The target was a HigA-family addiction module antidote protein from Maricaulaceae.

Target sequence: MTHIPATDGMIGLLVHPGEYLKEEYLRPLGLKNRHVADALKISASNLSRFLAGKQAVSIELAVRLGKAFGTSAQFWLNLQQAYDIASLRQSRWAEIEAEVDSVTS

Starting nanobody, numbered sequentially along the chain: EVQLQESGGGLVQAGGSLRLSCAASGSVLSRGIMGWYRQAPGKQREVVAVILASGSKIYVDSVKGRFTISRDNAKNTVYLQMNSLKPEDTAVYYCNVLSSGDPGGLEWGKGTLVTVSS

Predicted structure:
Amino acid sequence: MTHIPATDGMIGLLVHPGEYLKEEYLRPLGLKNRHVADALKISASNLSRFLAGKQAVSIELAVRLGKAFGTSAQFWLNLQQAYDIASLRQSRWAEIEAEVDSVTS
Amino acid sequence: EVQLQESGGGLVQAGGSLRLSCAASGSVLSRGIMGWYRQAPGKQREVVAVILASGSKIYVDSVKGRFTISRDNAKNTVYLQMNSLKPEDTAVYYCNVLSSGDPGGLEWGKGTLVTVSS
Repeated sequence: MTHIPATDGMIGLLVHPGEYLKEEYLRPLGLKNRHVADALKISASNLSRFLAGKQAVSIELAVRLGKAFGTSAQFWLNLQQAYDIASLRQSRWAEIEAEVDSVTS
Repeated sequence: EVQLQESGGGLVQAGGSLRLSCAASGSVLSRGIMGWYRQAPGKQREVVAVILASGSKIYVDSVKGRFTISRDNAKNTVYLQMNSLKPEDTAVYYCNVLSSGDPGGLEWGKGTLVTVSS
């Protein structure tokens, strides 16, 4: 069996980082949005948009989330990348590959 | 440093069952998101199932009701129970983990072949 390199086989994950935060932390811990926004030092509006999947994880947000929830900041950035890859594969990935020419053959 | 190894693949007749396992080895794993993906000949790798640290499970529509993902956190192992197998399920199955702790990030296993004959 031919080994597929991890970067070539990275297809993404179907979980938006905001959905992950809601389902893995807020819901199980009974945390209210206002309390979480206060802890993260961001507006309730920004948190609400993030939880709804309408905002990406910035590097600054990843640091805040990592501190607040006891993860690495890199975890949240990796979630965002995986979600973006999954989204692109479901929309324009193949189209983009078809229109771009190889320069290495 | 995380290394993943799938096992449990093989040849099975349509309608049969297989149970795939994916064990972590090497450095201590941080628990995170684990998943099963598959790649059929000539096709792109696709998600099959994802399990979150909480135990929440997400499946692609084509396997709902037939496949079950589960994990054993004490053994750092994720499973895929595949029932009512069909020839279109034939693929190399890969597990992955997205670690919540150290910056190691996303890791993939080497794959295990599942062949479903008619």

No binder here was made or tested; all structures and binding effects were predicted.

The predicted binding outlook for L52I was neutral. In the binder's CDR2, isoleucine rested against target Y20 and E24 just as leucine had, suggesting that either branched hydrocarbon suited the spot. Binder R31 gained a hydrogen bond to the target's E24 backbone, but the starting design remained the baseline.

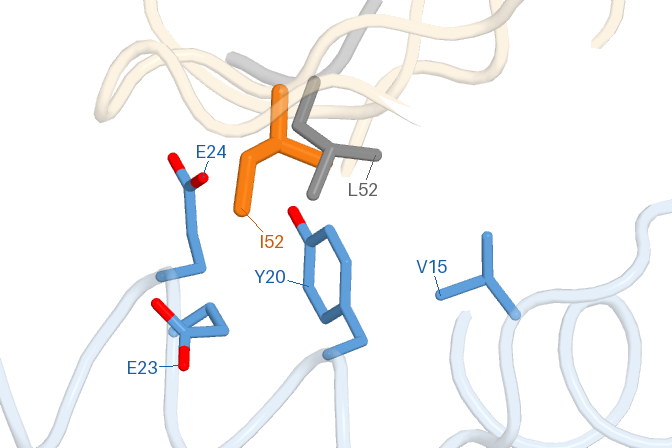
L52I beside target V15, Y20, E23 and E24, with the old side chain gray, the new one orange and target residues blue. These views use one predicted model apiece and draw its polar contacts as dashes; the description keeps to bonds found in a majority of the models.

The binder bearing S99E was predicted to engage the target about as tightly as the baseline did. This CDR3 position only grazed target F75 with either side chain, so the added charge probably had little to interact with. S99 was kept.

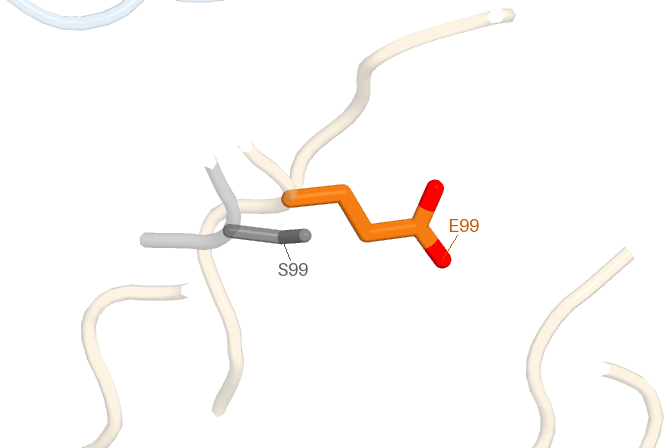
S99E, with no target residue near enough to draw.

Next to the baseline, the S100L candidate was predicted to bind worse. In CDR3, S100 had lain against target F75 and shared a backbone-to-backbone hydrogen bond with target S72. With leucine, the binder could not be placed reliably. A bulkier side chain may have crowded this close approach, and it was not adopted.

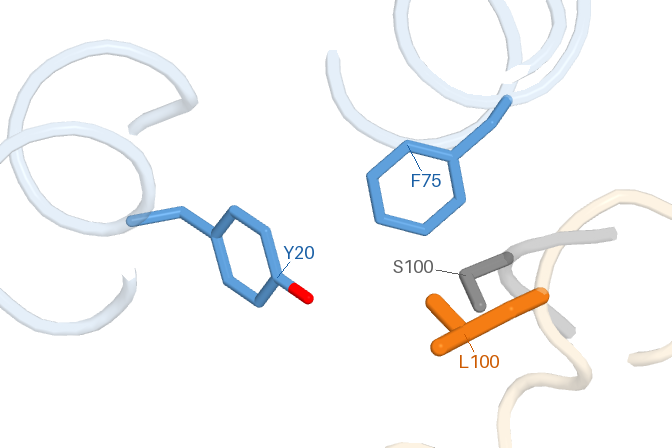
S100L near target Y20 and F75.

Given I33V, L52N and S100L together, the binder was expected to bind far less readily. I33 in CDR1 and L52 had both leaned on target Y20, and the candidate had no dependable binding geometry. Shortening one and making the other polar may have stripped hydrophobic cover from that ring, compounding S100L, although their effects could not be separated. The baseline stood.

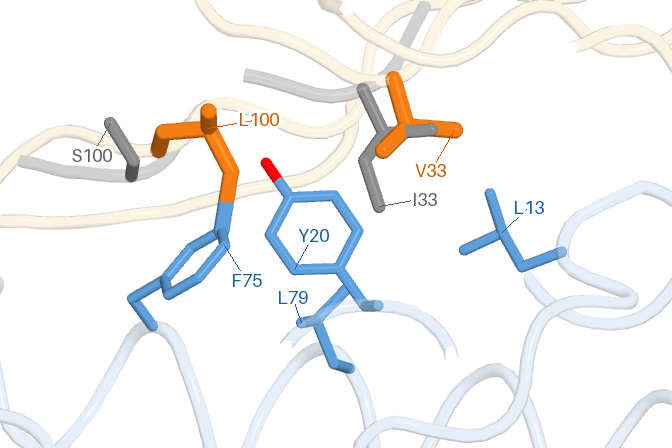
S100L and I33V among target L13, Y20, F75 and L79.

With L52E, S100Y and D102E, computed affinity decreased sharply. No trustworthy complex emerged, so any explanation was tentative. Glutamate at binder position 52 may have been repelled by target E24, while tyrosine added bulk where leucine had already fared poorly. D102 in CDR3 had only skimmed target S72. None of these substitutions was retained.

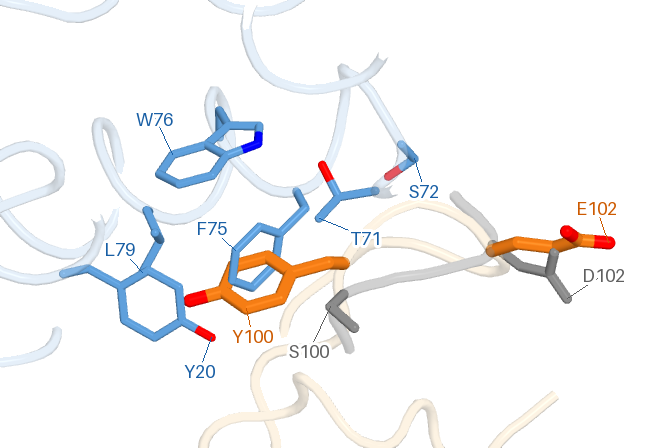
S100Y and D102E laid onto the earlier design's pose, with target Y20, T71, S72, F75, W76 and L79.

The binder bearing S56R outperformed the baseline in predicted binding. Serine in this CDR2 position had just reached target E24, whereas arginine brushed both E23 and E24. These contacts were faint, so the gain plausibly came from bringing a positive charge near an acidic stretch of target helix. This candidate became the baseline.

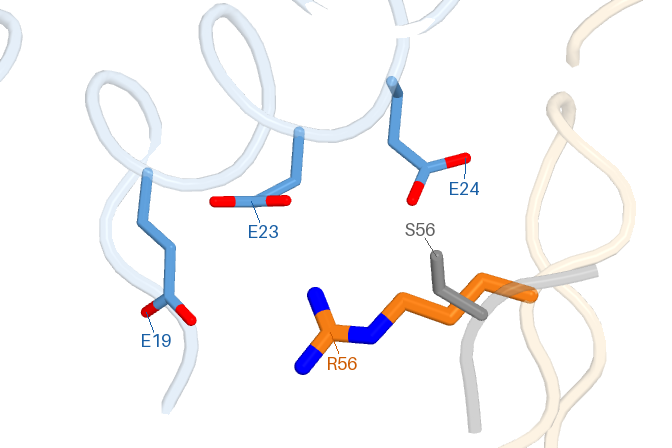
S56R facing target E19, E23 and E24.

For L98Y, the modelled binding outlook was neutral. In CDR3, leucine had nestled against target F75, N78 and L79; tyrosine met M10, F75 and N78 and hydrogen-bonded to N78. The binder shifted, gaining a salt bridge from its R56 to target E19, a hydrogen bond from R31 to the target's E24 backbone and contact between V47 and target G12. However, its Y37 left target I11. Gains and losses may have cancelled, and the baseline was unchanged.

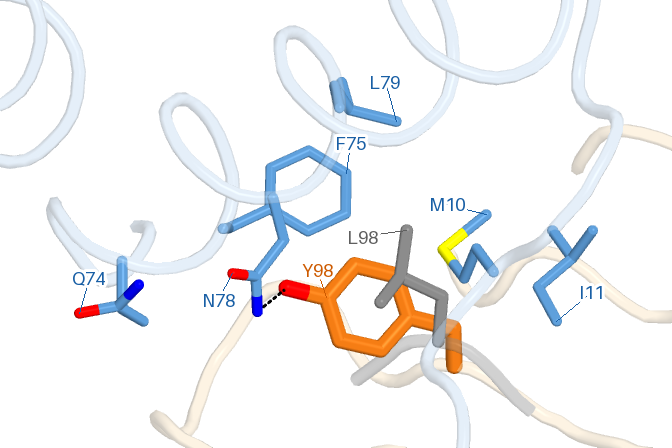
L98Y with target M10, I11, Q74, F75, N78 and L79.

The L52P candidate was expected to hold the target about as tightly as the baseline did. Leucine in this baseline lay against target E24, and proline met Y20 as well. Binder R56 also paired with target E19 and settled against E23, without evident benefit. A compact nonpolar ring seemed acceptable here, but L52 stayed.

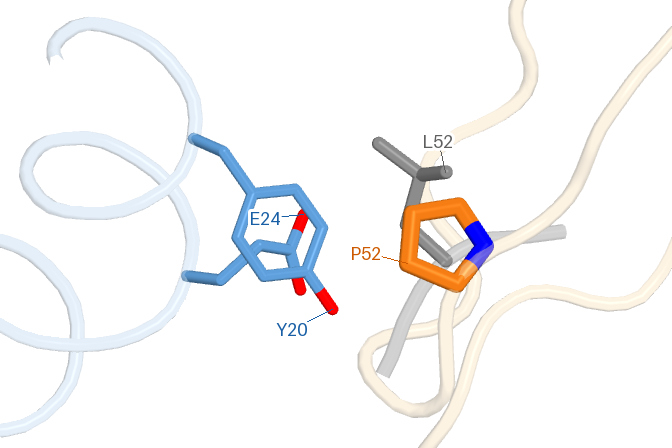
L52P next to target Y20 and E24.

Compared with the baseline, the S54A candidate was predicted to bind about equally well. Alanine in this CDR2 position gave up serine's side-chain hydrogen bond and close contact with target E24, while the bond from the binder's backbone survived. The hydroxyl therefore appeared dispensable, though the substitution was not carried forward.

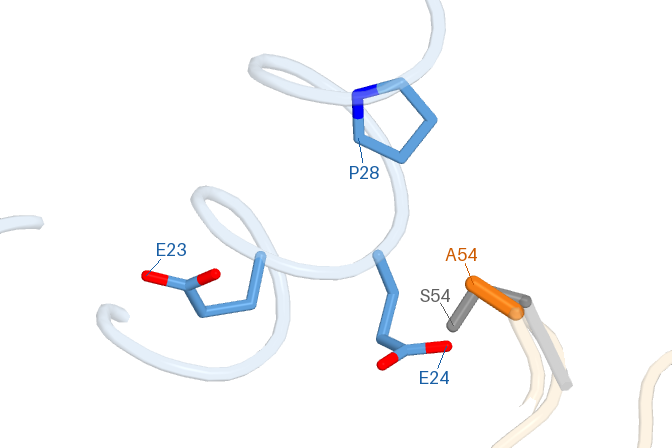
S54A near target E23, E24 and P28.

With V50I, the binder was expected to bind much as before. Both side chains at this CDR2 position contacted target L13, although the binder's placement changed. The extra carbon apparently added little to an existing hydrophobic contact, and V50 remained.

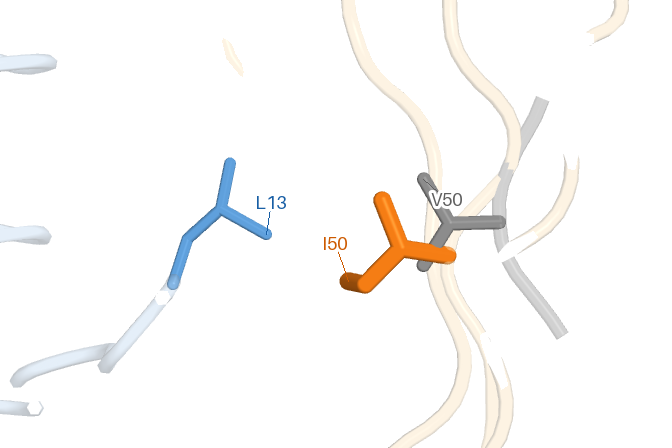
V50I beside target L13.

The L98Q candidate's computed affinity was roughly maintained. Leucine's snug contacts with target F75, N78 and L79 gave way to glancing ones with those residues and I11. A salt bridge between binder R56 and target E19 appeared and may have compensated. The baseline did not change.

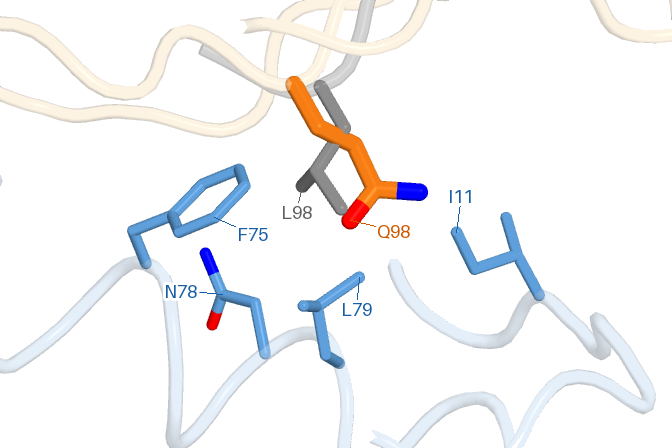
L98Q among target I11, F75, N78 and L79.

The binder bearing L98Y, D102G and G104P, all in CDR3, was predicted to outperform the baseline by a wide margin. Y98 preserved leucine's contacts with target F75, N78 and L79, added L13 and hydrogen-bonded to the F75 backbone. Binder position 102 lost its faint contact with target S72, while 104 still only skirted target N78. As the binder repositioned, its R31 lay against target E24 and bonded to that residue's backbone, its I33 reached target L13, and its S100 lost the backbone bond to target S72.

Because L98Y alone had been neutral, tyrosine could not take sole credit. Glycine permits unusual backbone angles and proline restricts them, so the pair may have reshaped the loop to seat the ring better. All three substitutions entered the baseline.

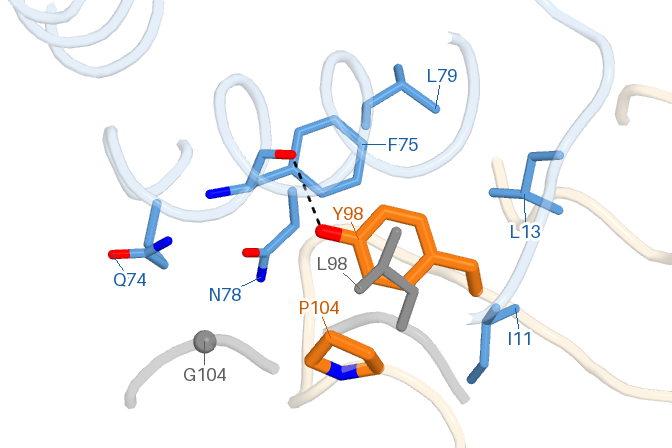
L98Y and G104P with target I11, L13, Q74, F75, N78 and L79.

The predicted binding outlook for G105S was negative. Either residue at this CDR3 position made only marginal contact with target I11, so local contacts did not explain the decline. Elsewhere, binder R31 no longer rested on target E24. The loop may have needed glycine's flexibility, and G105 was kept.

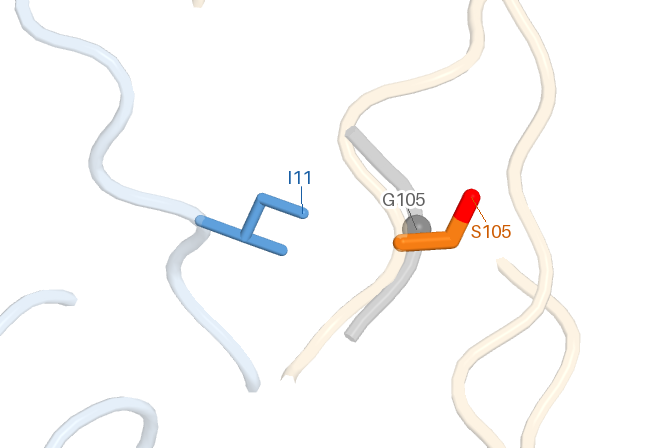
G105S near target I11.

The candidate bearing L52Y, Y59V and S100N engaged the target far less tightly than the baseline in the prediction. L52 had spanned target V15, Y20, E23 and E24; tyrosine hydrogen-bonded to E19 but left Y20 and E24. In CDR2, V59 lacked tyrosine's light touch on target L14, while binder N100 traded contact with target T71 for a hydrogen bond to Y25.

The shifted binder made new contacts with target I11 and the L79 backbone, but its S54 lost its hydrogen bonds to target E24 and its V47 left target L14. Displacement of CDR2 was a plausible cause, though no single substitution could be blamed. All were discarded.

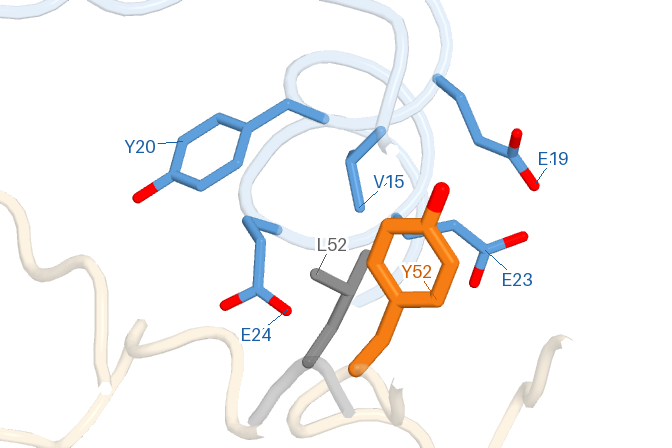
L52Y with target V15, E19, Y20, E23 and E24.

Next to the baseline, the candidate with L52F, Y98R and G105K was predicted to bind far worse. F52 lost target Y20, and K105 lost glycine's slight contact with target I11. R98 merely brushed target T7, M10, Y20 and L79, suggesting that a charged chain was a poor replacement for a ring on a largely hydrophobic patch. The binder moved, bringing its V50 against target L13 and bonding its S54 to target E23, but its R31 let go of target Y20 and E24. The causes could not be disentangled, and the baseline stood.

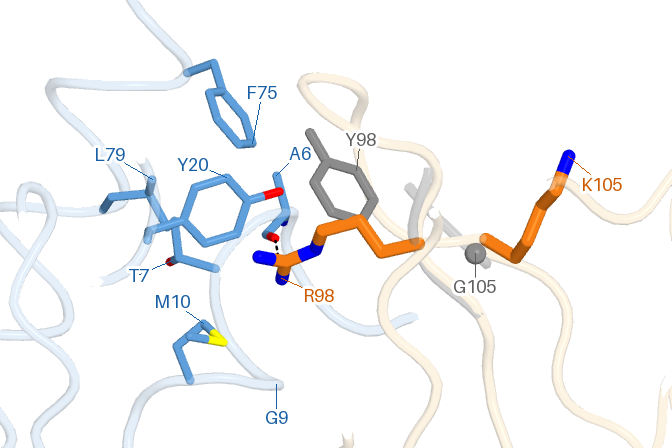
Y98R and G105K, with the old binder laid onto the new pose, near target A6, T7, G9, M10, Y20, F75 and L79.

Carrying R31Y, S54R and R56Y, the binder was expected to bind less readily. In CDR1, R31 had engaged target Y20, E24 and Y25, whereas tyrosine found no lasting partner. Binder R54 gained a salt bridge to target E24 and contact with P28, but binder Y56 offered target E19 a hydrogen bond in place of a salt bridge. The binder also shifted, its Y37 losing a bond to the target's G12 backbone and its L52 leaving target V15 and E23. The losses apparently outweighed the gains, and the candidate was set aside.

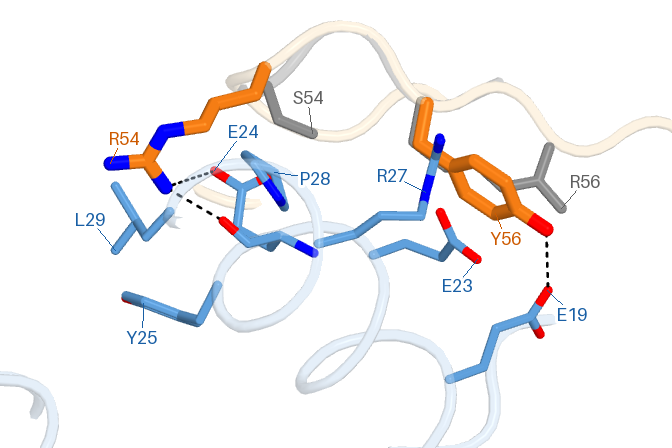
S54R and R56Y, with the old binder laid onto the new pose, near target E19, E23, E24, Y25, R27, P28 and L29.

The best design carried S56R, L98Y, D102G and G104P. It was predicted to bind far better than the starting nanobody, with moderate confidence in its modelled interface.

Final sequence: EVQLQESGGGLVQAGGSLRLSCAASGSVLSRGIMGWYRQAPGKQREVVAVILASGRKIYVDSVKGRFTISRDNAKNTVYLQMNSLKPEDTAVYYCNVYSSGGPPGLEWGKGTLVTVSS

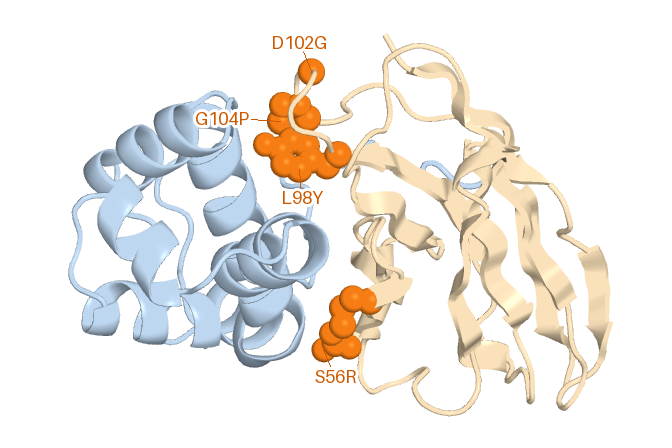
The whole final complex, with the target pale blue, the binder pale orange and side chains that differ from the start as orange spheres.

Overall, the predictions favored a binder that met the target's acidic helix, around E19 to Y25, with arginines at binder positions 31 and 56 and backbone hydrogen bonds from 53 and 54. Modest nonpolar side chains at binder positions 33 and 52 covered target Y20, with leucine, isoleucine or proline acceptable at 52. Against target F75, N78 and L79, they favored binder Y98 in combination with G102 and P104, alongside the small S100 and G105. The binder's framework residues Y37, V47, V60 and W108 covered the target's I11 to L14 loop, though they were never varied.

The predictions disfavored leucine at binder position 100 and serine at 105. Less certainly, because the evidence came from combined substitutions, they argued against other large residues at 100, polar, acidic or aromatic residues at 52, arginine at 98, and giving up the arginines at 31 and 56.